A histidine in an aspartate-rich loop marks this site on the ribosomal protein S18 acetylase RimI from Allokutzneria. Nearby, a helix and several strands present a mixture of charged and aromatic side chains.

Target sequence: MSEDLRIRAADLADLDDLSEIHTRARASYYRGHVDERVLVDPDQAARRRDVIEGFLYSPDQALLCAELDGRLVGFTAAGPSHDPDADPARVGELYSLYVAPPSWRRGVGGELLRAAVSRLRVSFGYLTLWVWERNARARSFFAARGWWLDEMARRADCPSFVRYQRHL

Starting nanobody (VHH): QLQLVESGGGLVQAGGSMRLSCAASGSFGVKLMGWHRQAPGKQRELVAAIGNRYIGYDDSVKGRFTISRDNTKNTVYLQMNSLKVEDTAVYYCARYEFDSGWGLAYWGQGTQVTVSS

Computed backbone of the complex, before any changes:
Amino acid sequence: MSEDLRIRAADLADLDDLSEIHTRARASYYRGHVDERVLVDPDQAARRRDVIEGFLYSPDQALLCAELDGRLVGFTAAGPSHDPDADPARVGELYSLYVAPPSWRRGVGGELLRAAVSRLRVSFGYLTLWVWERNARARSFFAARGWWLDEMARRADCPSFVRYQRHL
Amino acid sequence: QLQLVESGGGLVQAGGSMRLSCAASGSFGVKLMGWHRQAPGKQRELVAAIGNRYIGYDDSVKGRFTISRDNTKNTVYLQMNSLKVEDTAVYYCARYEFDSGWGLAYWGQGTQVTVSS
């Protein structure tokens, strides 16, 4: 019975809910692979909230959220690429895509991705994203939607992340 | 393209002070910024971070280091007092994105700080 899925721009009133979604989704992805105390550390949660807030005040970036039956269930952030090998005028980046675990398998992730790509298509013809190499669910999700692995890309500061790419 | 340029490093005697600067090529507004350091043979570690509401320090530097920012100059500072030999490292400026607290950040090239006894 969930027919009221709405994608919209986020605002300041959403910050606490978005931080909670990020914390829960991240904990679900990394449970058993990092120290549990790191996953629920209040100091890290406070830093994440400030990261999310930063997108609200960045006019060249987008922060979109998903409402399901009036409740926030996911979000995505997107904008110019910050990768050192990319021209930010030509390459767009999906910075994040998170869906709260109770709302998985309801098409929320697909609709958030579609909305983010729609925003990025206005300015960019080539898109990238980074995903933890062991996140099989996310990798399958993007591969099924026309993204493919950039086998040569690596970040020296985080070699366990891989880059996916897509032409528009 | 985002560029972060660190400056202010060098050689200093233990007990001394030093101020690092990180200039950004564009406005960072309320974005979370930080300083990390990497000593020889060790992993890069967080030193301090500053955002719109957040300011925080690693326990090893609390009371000795102060992070601050000047948004009119798009610059973040790290004031380092009472320096110890174990503070010797390359210091990197960072701007964080999602998952950046776990390793995804945009980095400067680094500035060497060497504390001699």

Numbering runs sequentially along each chain rather than following an antibody scheme. All structures and binding effects are computed, and none has been tested by experiment. Each design makes replacements in the parent sequence, the best binder so far.

## Design 1: R53L and E97Y

If we introduce R53L and E97Y, we see looser predicted binding. In the parent sequence, R53 forms a salt bridge with target E53, and E97 hydrogen-bonds to target H82. Losing these polar contacts may be costly, but the variant cannot be placed reliably.

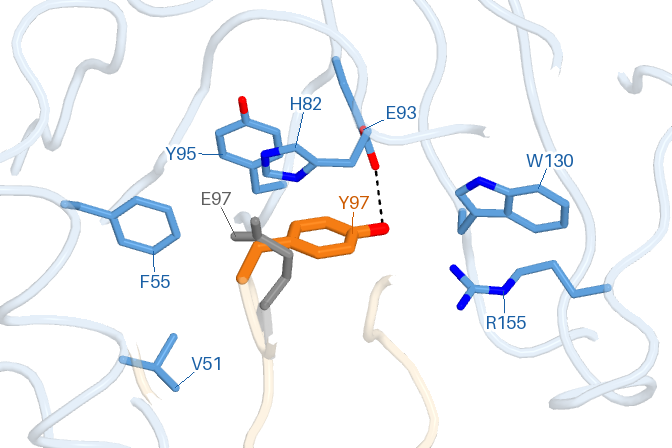
E97Y near target H82, E93 and R155, with the old side chain gray, the new one orange and target residues blue. Dashes in these pictures mark polar contacts in a single prediction; a bond that most other predictions lack is treated as absent in the text.

## Design 2: N52D and F98Q

If you make N52D and F98Q, predicted binding goes down. Binder N52 bonds to target D50 and E53, where aspartate could be repelled. F98 nestles against target V51, I52 and F55, a greasy patch probably ill-suited to glutamine. Without a dependable pose, both explanations remain tentative.

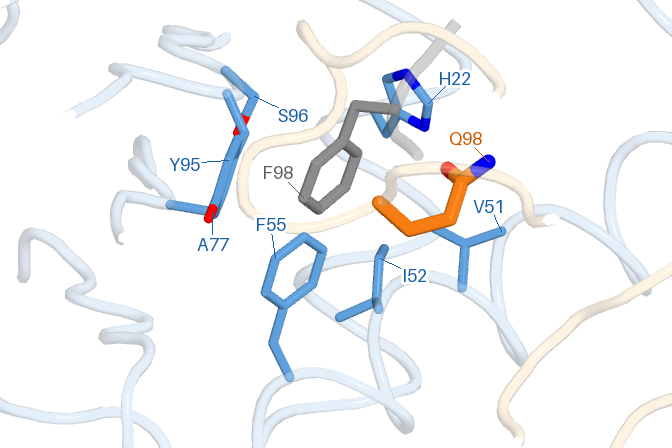
F98Q laid onto the parent's pose, near target V51, I52 and F55.

## Design 3: F98W and W102E

With F98W and W102E, interaction with the target is predicted to be disfavoured. One replacement enlarges a closely surrounded ring, while the other removes a ring lying against target R26 and Y30. Crowding or lost packing could be responsible, though the new arrangement is uncertain.

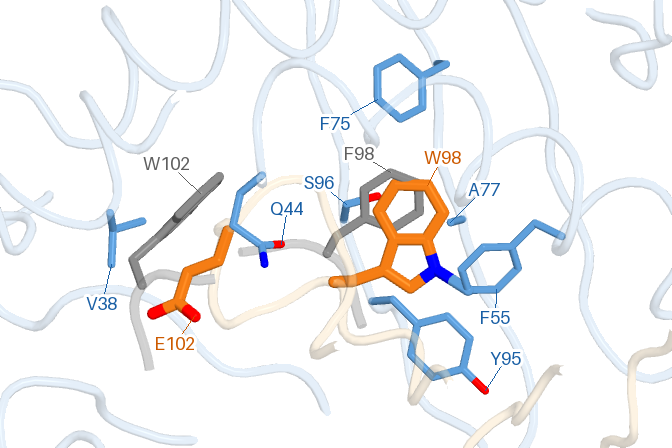
F98W and W102E with target V38, Q44, F55 and Y95.

## Design 4: E97R

When you put E97R into the binder, predicted affinity rises. This CDR3 position trades a hydrogen bond to target H82 for salt bridges with D83 and E93, and the pose shifts. Pairing with these acids apparently outweighs lying against the positive target R155. This design becomes the parent sequence.

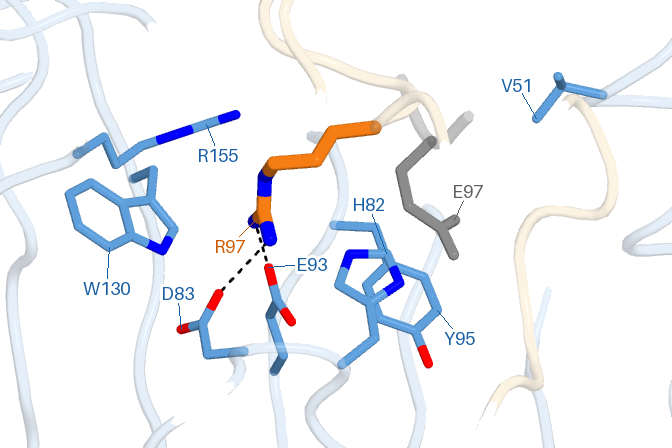
E97R among target H82, D83, E93 and R155.

## Design 5: R53N and G101D

If we introduce R53N and G101D, modelled binding loosens. Binder D101 gains a salt bridge with target R26, where glycine had no lasting contact. However, position 53 exchanges its salt bridge to target E53 for a hydrogen bond, a loss that may exceed the gain.

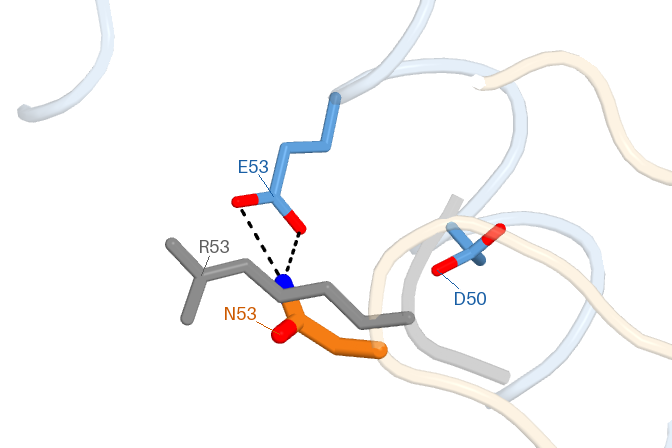
R53N beside target D50 and E53.

## Design 6: A105L and Y106F

If you make A105L and Y106F, computed binding goes down. Position 105 loses its backbone hydrogen bond to target D157. F106 still rests on target P84 but lacks the hydroxyl that bonded to D83. Either loss could matter.

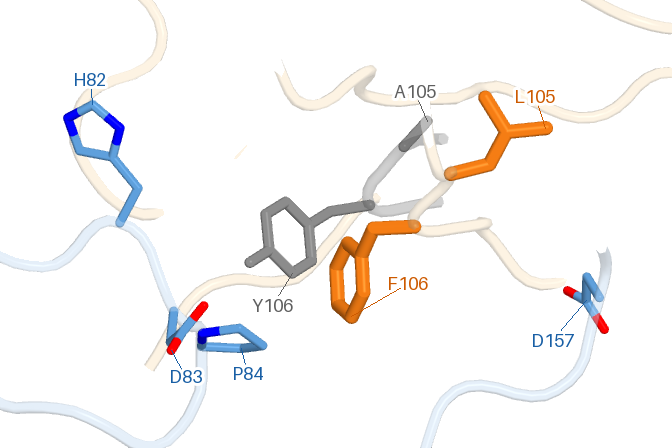
A105L and Y106F near target D83, P84 and D157.

## Design 7: V30N

With V30N, the modelled interaction is disfavoured. Valine in CDR1 sits against target V51 and F55, whereas asparagine only grazes D50, G54 and Y57. A small nonpolar side chain seems better suited to this helix face.

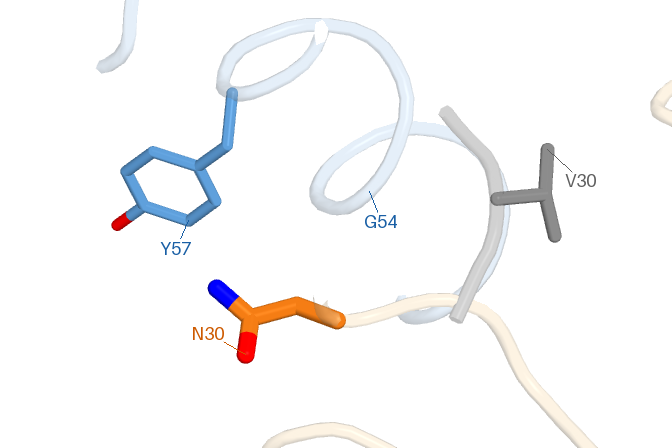
V30N near target G54 and Y57, with the old binder laid onto the new pose.

## Design 8: R53N

When you put R53N alone into the binder, expected affinity falls. The backbone bond to target D50 survives, but the salt bridge to E53 again becomes a hydrogen bond. R53N is thus unfavourable without G101D, suggesting that positive charge matters at this CDR2 position.

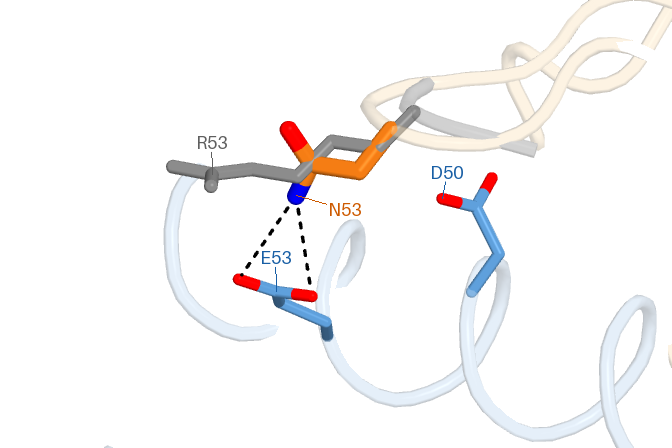
R53N with target D50 and E53.

## Design 9: F28L

If we introduce F28L, we see looser predicted binding. Phenylalanine only brushes target Q61 and H82, and leucine makes no persistent contact, so direct contacts explain little. The effect may be indirect, since the pose shifts and binder V30 leaves target V51 and F55.

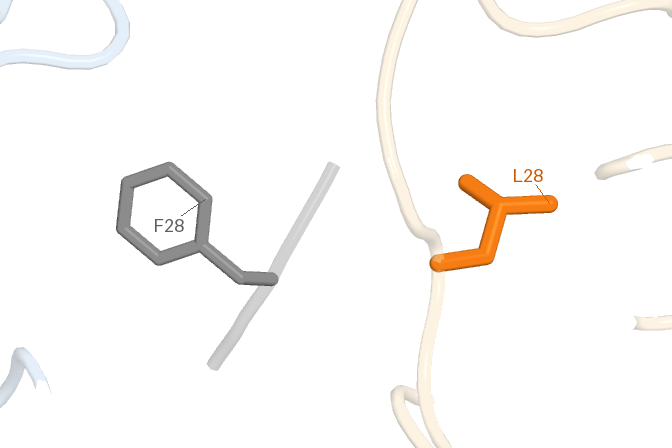
F28L, with the old binder laid onto the new pose and no target residue close enough to draw.

## Design 10: W102F and L104E

If you make W102F and L104E, predicted binding goes down. Position 102 gives up a marginal contact with target R26. Position 104 keeps target C158 and F161 but loses R155 and D157, perhaps because glutamate is unwelcome beside that aspartate.

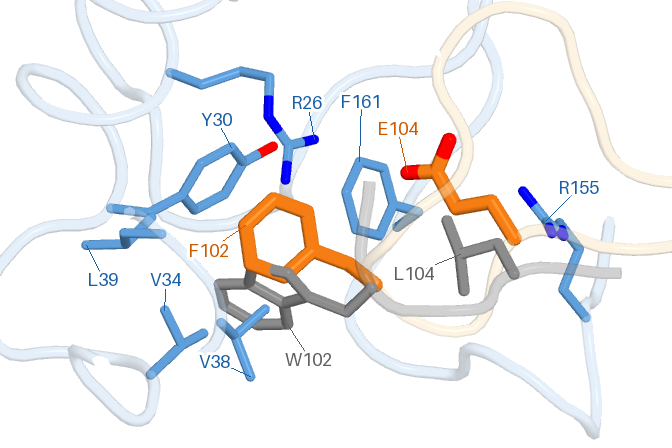
W102F and L104E with target R26, Y30, R155 and F161.

## Design 11: F98I and L104V

With F98I and L104V, the computed interaction is favoured. Position 98 moves from the patch around target V51, I52 and F55 to H82 and Y95. V104 gives up leucine's packing and merely skims target A156 and D157. The binder shifts, and its S100 gains a hydrogen bond to target H22.

The smaller side chains may let CDR3 settle better, although neither can be credited alone. Both enter the parent sequence.

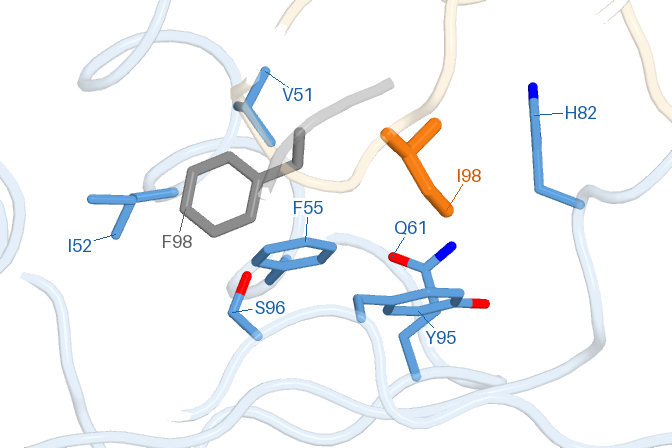
F98I among target V51, F55, H82 and Y95.

## Design 12: N52I and I98L

When you put N52I and I98L into the binder, predicted affinity rises sharply. I52 sacrifices asparagine's side-chain hydrogen bonds to target D50 but keeps the backbone bond, and its packing extends to E53 and Y57. Even charged helix residues offer carbon surfaces for a nonpolar neighbour to cover.

L98 retains target H82 and Y95, reaches F55 and adds a backbone hydrogen bond to H82. Leucine branches farther from the backbone than isoleucine, which may improve the fit. The two contributions cannot be separated, and both replacements are carried forward.

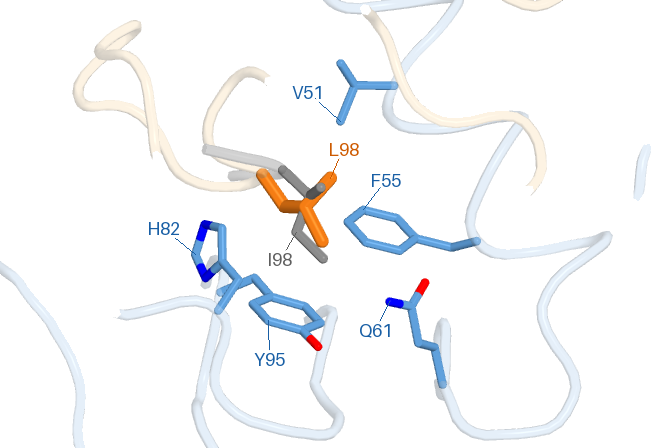
I98L beside target F55, H82 and Y95.

## Design 13: K31H and L98F

If we introduce K31H and L98F, modelled binding becomes much looser. The shorter histidine loses lysine's hydrogen bonds to target S58 and Q61. F98 adds contact with target V51 and Q61 but forfeits the backbone bond to H82. Broader packing apparently fails to repay the lost bonds.

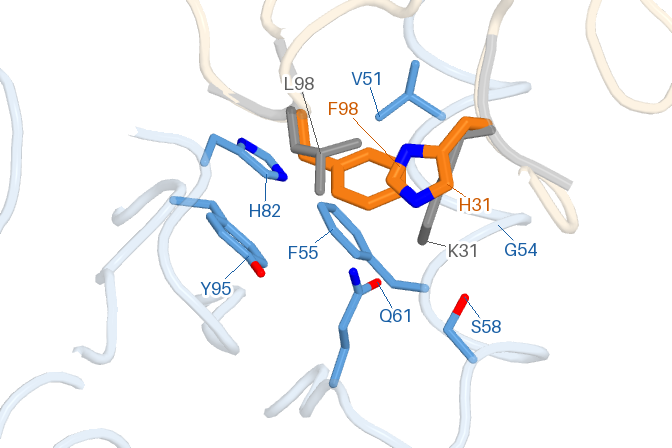
K31H and L98F with target F55, S58, Q61 and H82.

## Design 14: I52L and L98F

If you make I52L and L98F, predicted binding drops steeply. L52 keeps its backbone bond to target D50 but no longer packs against it. F98 touches the same residues as leucine, yet again lacks the bond to target H82, suggesting that the ring displaces the backbone.

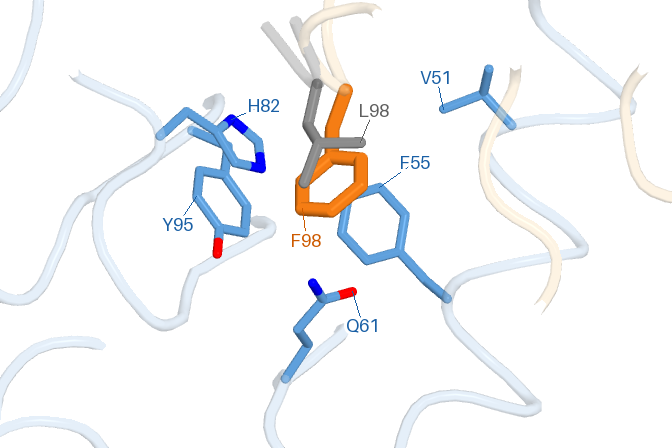
L98F near target F55, H82 and Y95.

## Design 15: Y54K and A105V

With Y54K and A105V, the interaction is predicted to be strongly disfavoured. Binder Y54 lies along target A46, R47 and D50 and hydrogen-bonds to D43, while A105 touches target H82. Lysine lacks the broad ring and valine may crowd the histidine, but no trustworthy pose supports either inference.

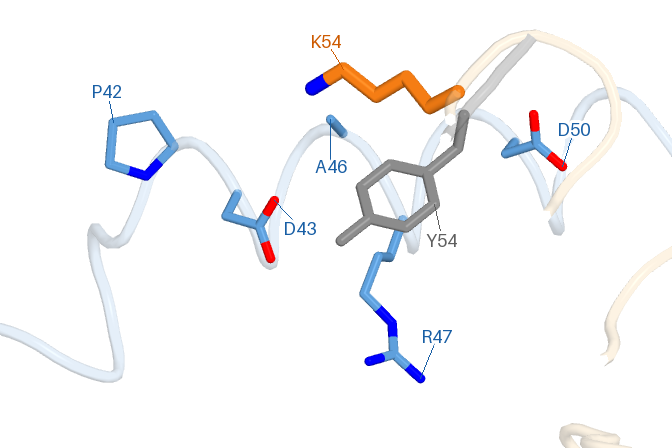
Y54K laid onto the parent's pose, near target D43, A46, R47 and D50.

## Design 16: K31R and Y106F

When you put K31R and Y106F into the binder, expected affinity roughly holds. R31 loses target S58 but keeps Q61, bonds to the V51 backbone and lies against G54 and F55. F106 stays on target H82 without tyrosine's bond to its backbone. Gains and losses may cancel, and the parent sequence is retained.

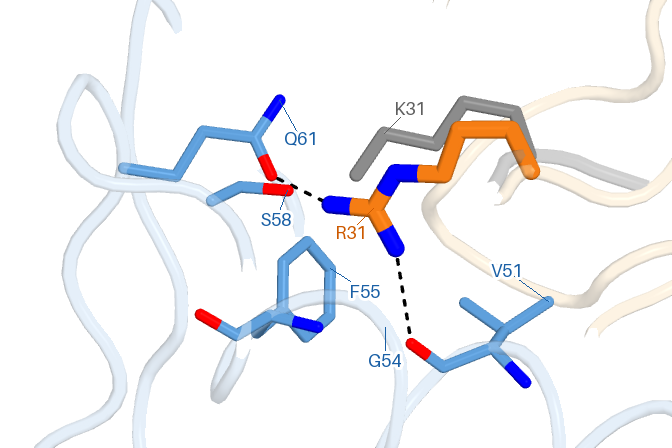
K31R among target V51, G54, F55, S58 and Q61.

## Design 17: R97H and L98F

If we introduce R97H and L98F, we see far looser predicted binding. Histidine, shorter and mostly neutral, hydrogen-bonds to target R155 but loses the salt bridges to D83 and E93. F98 once more lacks the backbone bond to target H82. L98F recurs in large losses, which makes it suspect, although it is never tried alone.

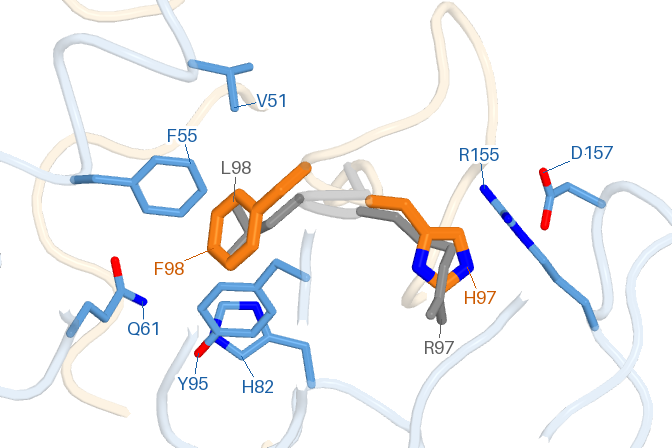
R97H and L98F with target F55, H82, Y95 and R155.

## What the predictions favour

Design 12 is the overall best, with far better predicted binding than the start. Its net replacements are N52I, E97R, F98L and L104V.

Final sequence: QLQLVESGGGLVQAGGSMRLSCAASGSFGVKLMGWHRQAPGKQRELVAAIGIRYIGYDDSVKGRFTISRDNTKNTVYLQMNSLKVEDTAVYYCARYRLDSGWGVAYWGQGTQVTVSS

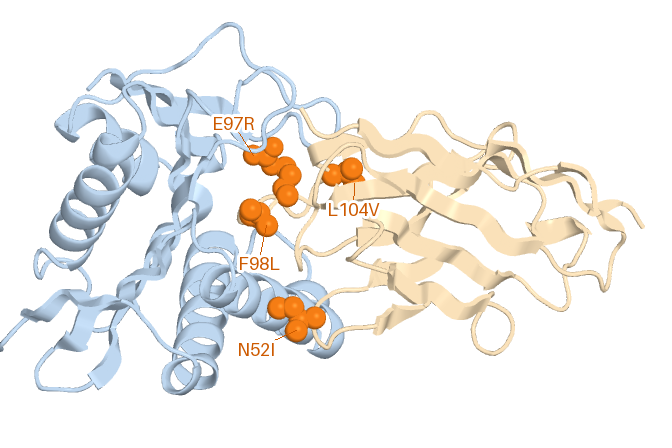
The final complex, with the target pale blue, the binder pale orange and side chains that differ from the start as orange spheres.

Around target H82, the predictions favour arginine at binder position 97 to pair with target D83 and E93. Beside it, leucine at 98 fits against target F55 and Y95 while its backbone bonds to H82. Binder A105 and an aromatic ring at 106 also cover that histidine.

Along the target helix, they favour nonpolar binder residues V30 and I52, a positive R53 facing target E53, and tyrosine at 54 reaching target D43. Binder position 31 appears to suit a long hydrogen-bond donor, lysine or arginine, directed at target Q61.

The predictions argue against asparagine at binder positions 30 and 53 and against leucine at 28. On the less certain evidence of paired replacements, they also discourage removing the charge at 97, removing the ring at 54, or restoring phenylalanine at 98 in the final design.